Mutating a Minibinder Against Elongation Factor Ts

The starting design is a helical minibinder of 94 residues, and its target is bacterial elongation factor Ts.

Target sequence: MVFSYIHPGGRLGVLIELNCETDFVAKTDGFNELANNIAMQIAATNPLSISRDDIDENLLNREKEIFHQQAVSSGKPENVINKIVEGRIEKFYSEICLFDQEYIRDPDRKISDLFNETIATLGENIVIKRFVRYAIGEESSSD

Starting design: SEEEREEELLLRLLRILRREAALEGEVTDEGEEELFEVVEEIKAFYESLDNIPPTGADVLAERMRNGERISKRYIRSAEKFARQVLRNVLGIDV

Binder helix 4 runs along the target's E102–D108 stretch and ends near its A44, L12 and H7. Binder helix 3 pairs charges with target R105, D106 and D108, and the preceding loop covers target M40. All structures and changes in binding described here come from computation, and none has been checked by experiment.

1. The first step is V59I, in helix 3, where the valine rests against target D106. The mutation is predicted to be tolerated. Isoleucine also reaches target R105, but binder F81 and Q84 lose contacts, perhaps offsetting the gain. The starting design is retained.

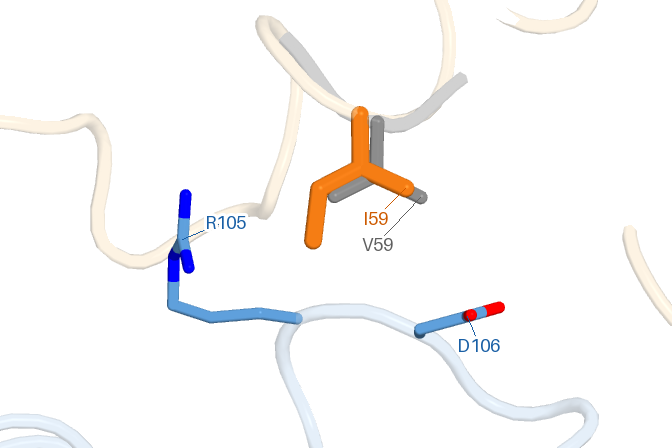
V59I beside target R105 and D106, with the old side chain gray, the new one orange and target residues blue. The close-ups each come from a single predicted structure, whose polar contacts are dashed; the text follows the consensus of the predictions, so the two can differ.

2. R73I/F81Y/I92V changes an arginine paired with target E102 and D108, a phenylalanine lying across target T45, E102–I104 and P107, and a loop residue without steady target contact. Predicted binding is essentially unchanged, and the mutations are set aside. I73 leaves the interface while Y81 hydrogen-bonds to target E102, so losses and gains may cancel.

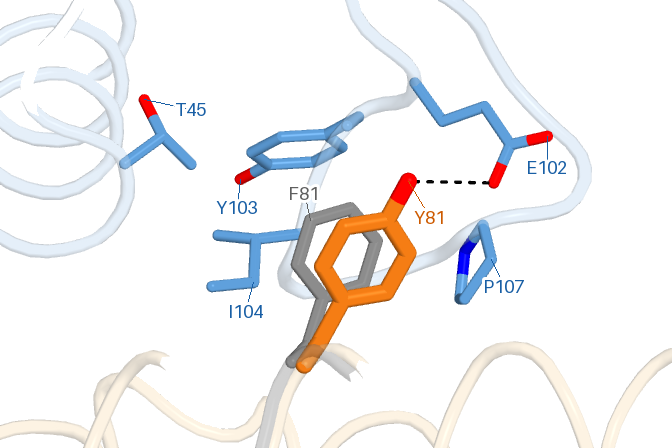
F81Y with target T45, E102, Y103, I104 and P107.

3. D58W/V59Q/F81N replaces the salt bridge partner of target R105, the valine against target D106 and the same phenylalanine. The combination is predicted to weaken binding and is dropped. No reliable bound arrangement emerges, so the contacts cannot identify the cause.

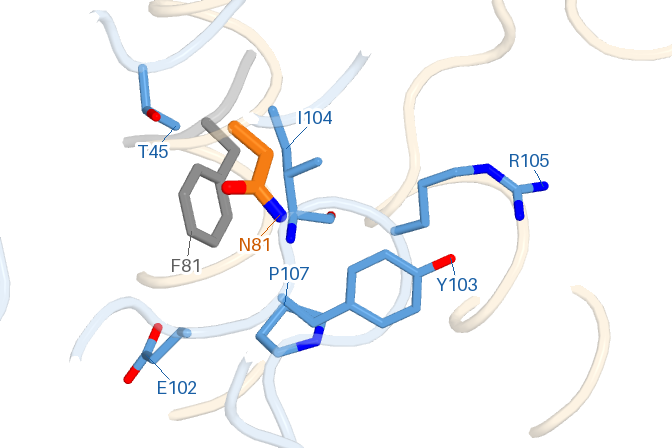
F81N, overlaid on the earlier design's pose, near target T45, E102–R105 and P107.

4. F81N alone removes the broad aromatic contact with target T45, E102–I104 and P107. This is predicted to be advantageous, and the variant becomes the best design so far. Asparagine touches target I104 and hydrogen-bonds to its backbone, plausibly satisfying a polar group that phenylalanine cannot. The loss in step 3 therefore probably involves D58W, V59Q or both.

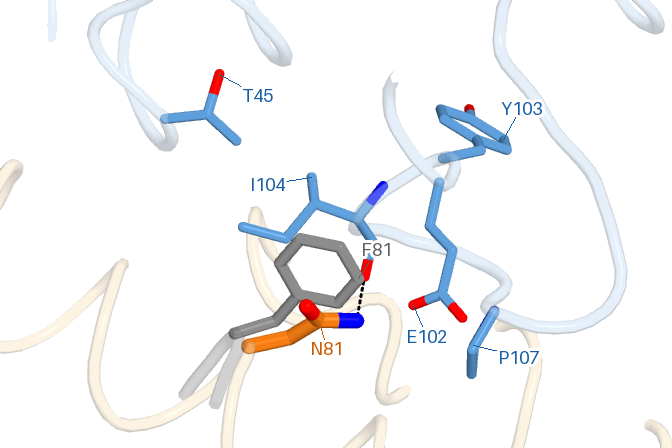
F81N among target T45, E102, Y103, I104 and P107.

5. E7A/T55P/R63K alters a helix 1 residue with no steady target contact, a loop residue grazing target I104 and R105, and an arginine bridging target D106 and D108. Binding is predicted to weaken, so the set is discarded. K63 pairs only with D108, and binder P53 loses its backbone hydrogen bond to target R105. Arginine's broad charged group may span the aspartates better, though the new proline could also disturb the loop.

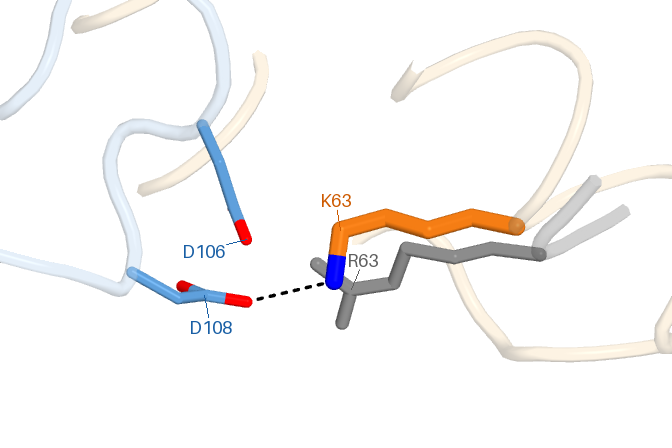
R63K facing target D106 and D108.

6. In D58E/S77D, the aspartate pairs with target R105, while the helix 4 serine hydrogen-bonds to target E102 and touches P107. The pair is predicted to be severely damaging and is not kept. E58 preserves the salt bridge, but D77 puts a negative charge beside target E102, making repulsion a likely cause. Binder I52 also loses target M40.

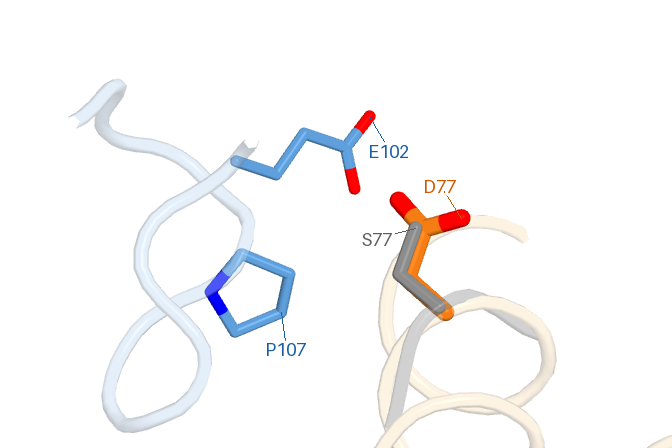
S77D next to target E102 and P107.

7. Y46R/R73W/N81R exchanges a helix 2 tyrosine grazing target H7, the arginine now paired with target D108, and the asparagine bonded to target I104. A large loss of binding is predicted, and none is adopted. R81 keeps the backbone hydrogen bond, but W73 trades its salt bridge for contact with target P107, and binder I52 and P53 lose target R105. Since step 2 tolerates losing R73, that bridge alone is an unlikely explanation.

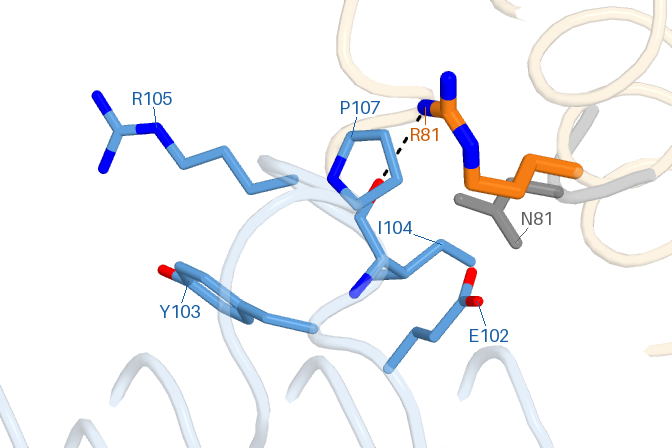
N81R with target E102–R105 and P107.

8. P53V/A78V changes the loop proline whose backbone bonds to target R105 and a helix 4 alanine just brushing target P107. The predicted effect is strongly damaging, and both are discarded. The valines preserve those contacts, but binder V59 loses target D106 and binder V89 loses target A44. A looser loop or a crowded helix might shift the whole binder.

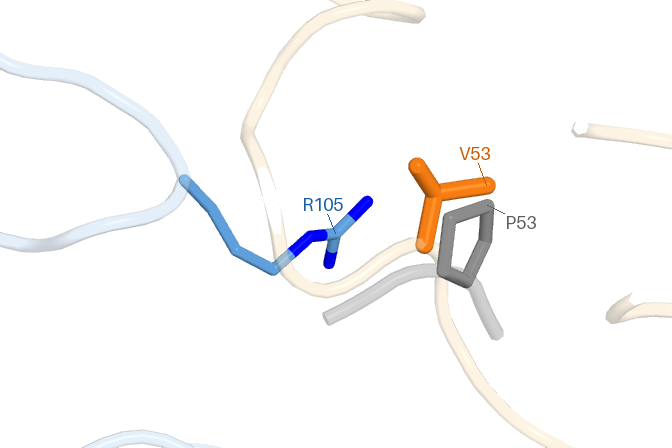
P53V beside target R105.

9. A78Q/V89P replaces that alanine, at the edge of target P107, and the valine nestled against target H7, L12 and A44. This step is predicted to weaken binding greatly and is rejected. The complex cannot be modelled with confidence. Proline lacks a backbone amide hydrogen and may distort the end of helix 4, although Q78 could contribute.

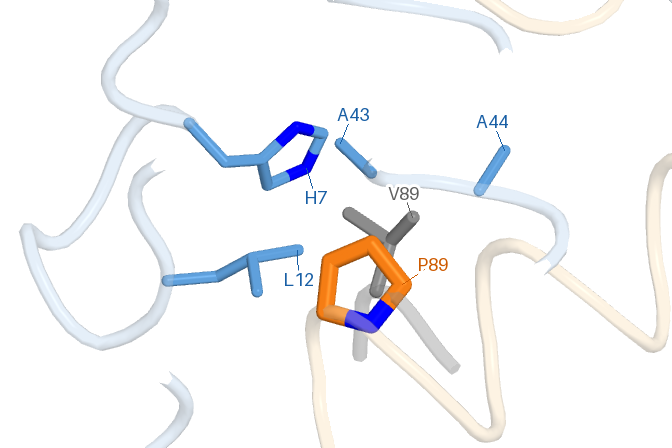
V89P near target H7, L12, A43 and A44.

10. N88M changes a helix 4 asparagine that hydrogen-bonds to the backbone of target A44 and, through its own backbone, to target R133. This single mutation is predicted to be highly damaging, so asparagine stays. Methionine touches target A44 and N46, but both hydrogen bonds vanish. Nonpolar contact apparently cannot replace them.

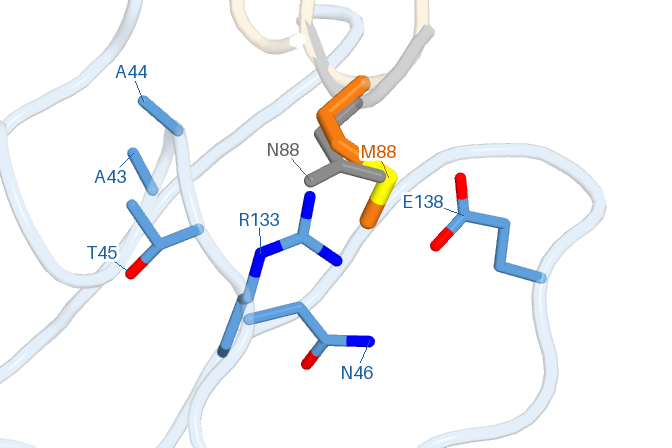
N88M surrounded by target A43–N46, R133 and E138.

11. L90V shortens a helix 4 leucine that only skims target H7. The change is predicted to be tolerated, without benefit, and is not carried forward. Valine makes no steady target contact, suggesting that the original touch contributes little.

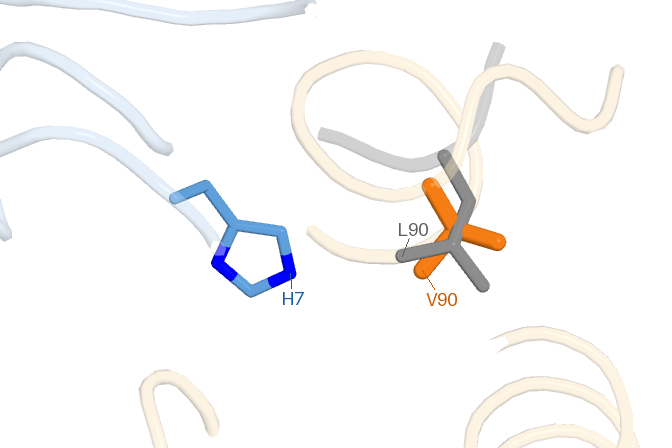
L90V near target H7.

12. L49F/I52G alters a helix 2 leucine without steady target contact and the loop isoleucine now lying against target M40 and R105. The mutations are predicted to weaken binding and are dropped. F49 reaches target P8, but G52 scarcely meets the target and binder P54 loses M40. Glycine probably uncovers this nonpolar surface and loosens the loop.

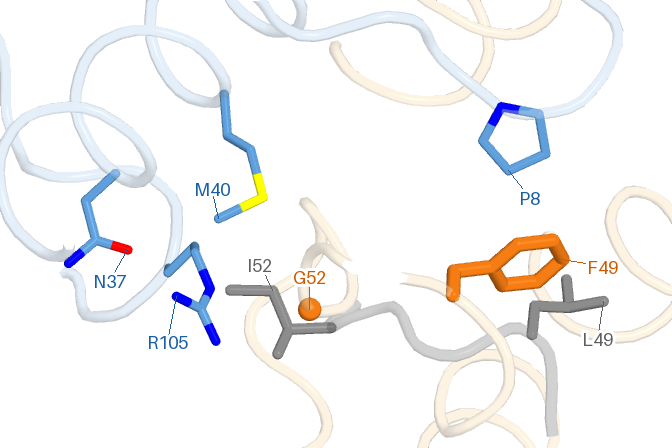
I52G and L49F with target P8, N37, M40 and R105.

13. R73K/Y74S/N81L changes the arginine paired with target D108, the tyrosine covering target P107 and D108, and the asparagine at target I104. Predicted binding falls sharply, and the set is abandoned. K73 keeps the salt bridge, but S74 loses contact and L81 cannot hydrogen-bond through its side chain. Either loss may matter, and the binder's hold on target R105 and D106 also shifts.

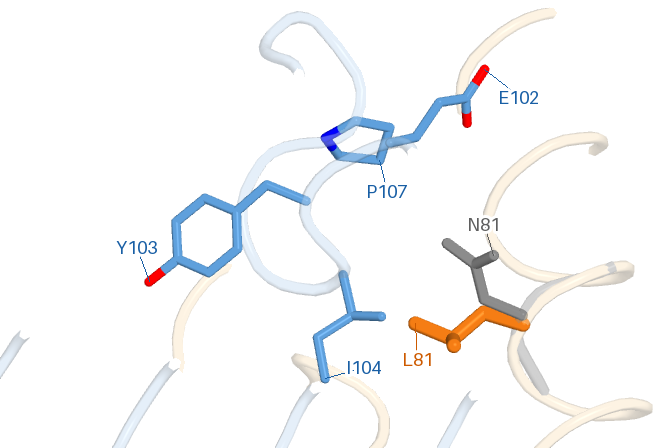
N81L against target E102, Y103, I104 and P107.

14. N51M/V59I/Q84K combines a loop asparagine grazing target Y5, P8 and M40, the valine at target D106, and a helix 4 glutamine grazing target A44, T45 and I104. Together they are predicted to strengthen binding, giving a new best design so far. M51 settles against target Y5 and P8, I59 adds target R105, and K84 lies along target I104. The long side chains plausibly fill out loose contacts, though none can be credited individually.

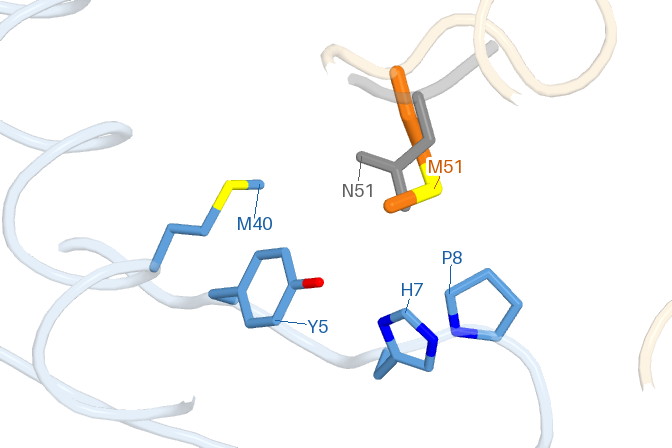
N51M with target Y5, H7, P8 and M40.

15. E6Y/I52L replaces the helix 1 glutamate hydrogen-bonded to target H7 and the isoleucine on target M40 and R105. The pair is predicted to be very damaging and is left out. Y6 touches H7 without the hydrogen bond. L52 keeps its partners, but binder P54 loses target M40 and binder Y74 loses target D108. The missing bond or leucine's different branching could be responsible.

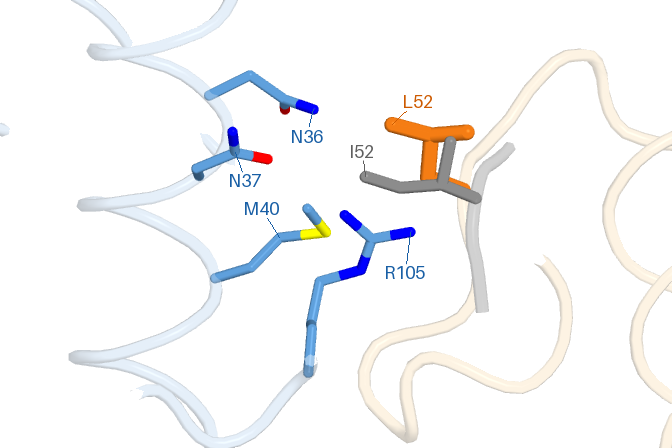
I52L among target N36, N37, M40 and R105.

16. I59V restores valine where isoleucine touches target R105 and D106. The reversal is predicted to be neutral, and I59 remains. Valine contacts only D106. With step 1, this suggests that the gain in step 14 comes from M51, K84 or both.

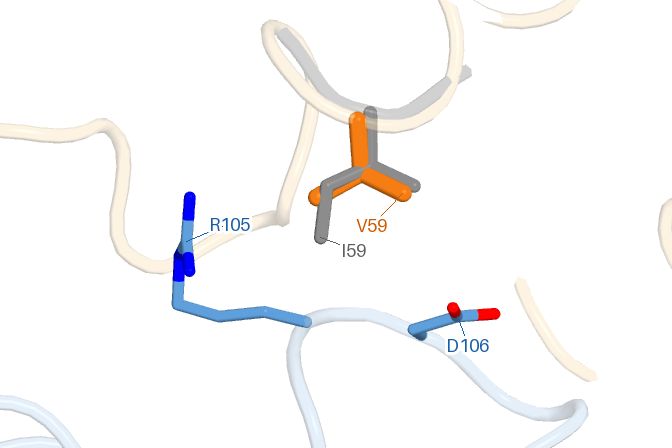
I59V beside target R105 and D106.

17. A78S/V85I changes two helix 4 residues, the alanine brushing target P107 and a valine against target I104. The step is predicted to be advantageous and yields the best design so far. Both residues keep the same partners, so the contacts do not explain the gain. Isoleucine may fit I104 more snugly, but serine's share is unknown.

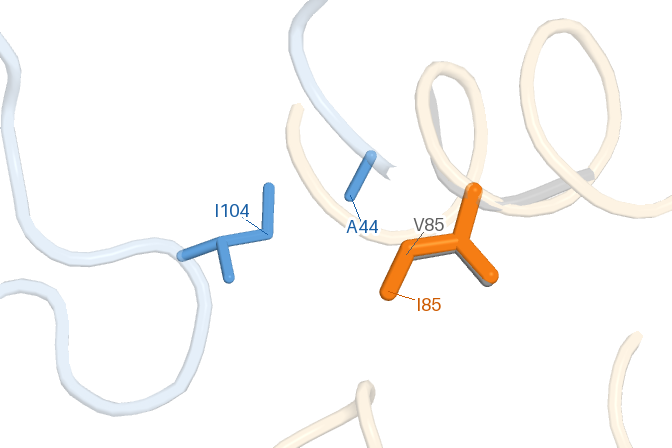
V85I with target A44 and I104.

18. I59L/R63E/Y74R alters the isoleucine on target R105 and D106, the arginine bridging target D106 and D108, and the tyrosine over target P107 and D108. Weaker binding is predicted, and the mutations are not retained. L59 keeps its contacts, R74 touches only P107, and E63 forms no salt bridges. Reversing the charge facing the aspartates is a likely contributor.

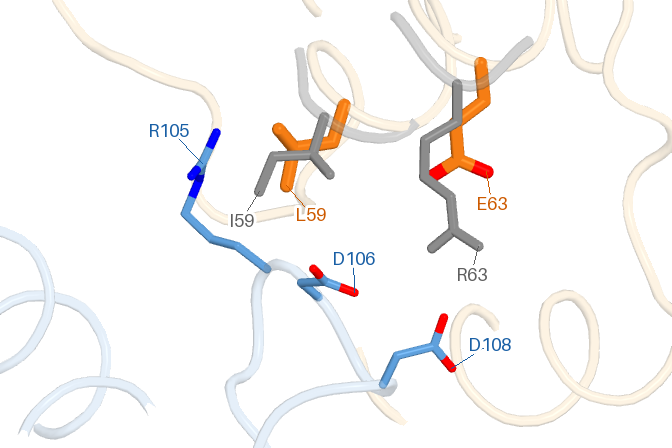
I59L and R63E opposite target R105, D106 and D108.

The best design overall comes from step 17 and carries N51M/V59I/A78S/F81N/Q84K/V85I. It is predicted to bind much more strongly than the start, with a confidently modelled interface in which binder N81 also hydrogen-bonds to target E102 and binder K84 pairs with target E95.

Final design: SEEEREEELLLRLLRILRREAALEGEVTDEGEEELFEVVEEIKAFYESLDMIPPTGADILAERMRNGERISKRYIRSSEKNARKILRNVLGIDV

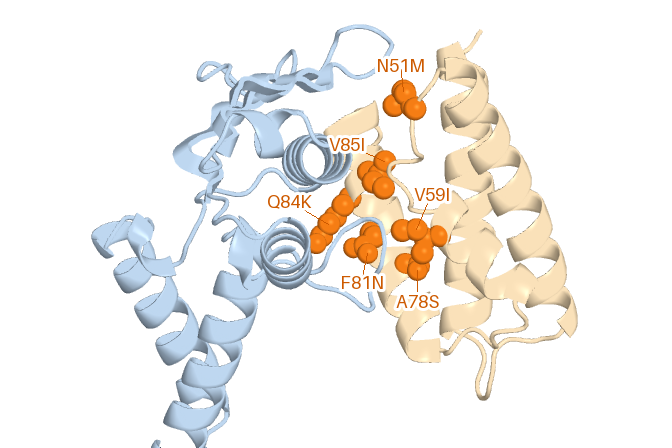
The final complex, with the target pale blue, the binder pale orange and side chains that differ from the start as orange spheres.

Against this target, the predictions favor asparagines at binder positions 81 and 88, bonding to the backbone of target I104 and A44. These have the clearest support, from single mutations. The favored design surrounds them with nonpolar contact: binder I85 and the stem of K84 on target I104, Y74 on target P107, V89 by target L12, and M51, I52 and P54 over target Y5, P8 and M40. Position 59 accepts valine or isoleucine. Charges are complementary, with binder D58 facing target R105, R63 facing target D106 and D108, and E6 bonding to target H7.

The predictions disfavor methionine at binder position 88. Less certainly, because the mutations come in groups, they argue against acids at 63 or 77, bulkier residues at 78, proline at 89, and replacing I52, P53 or Y74.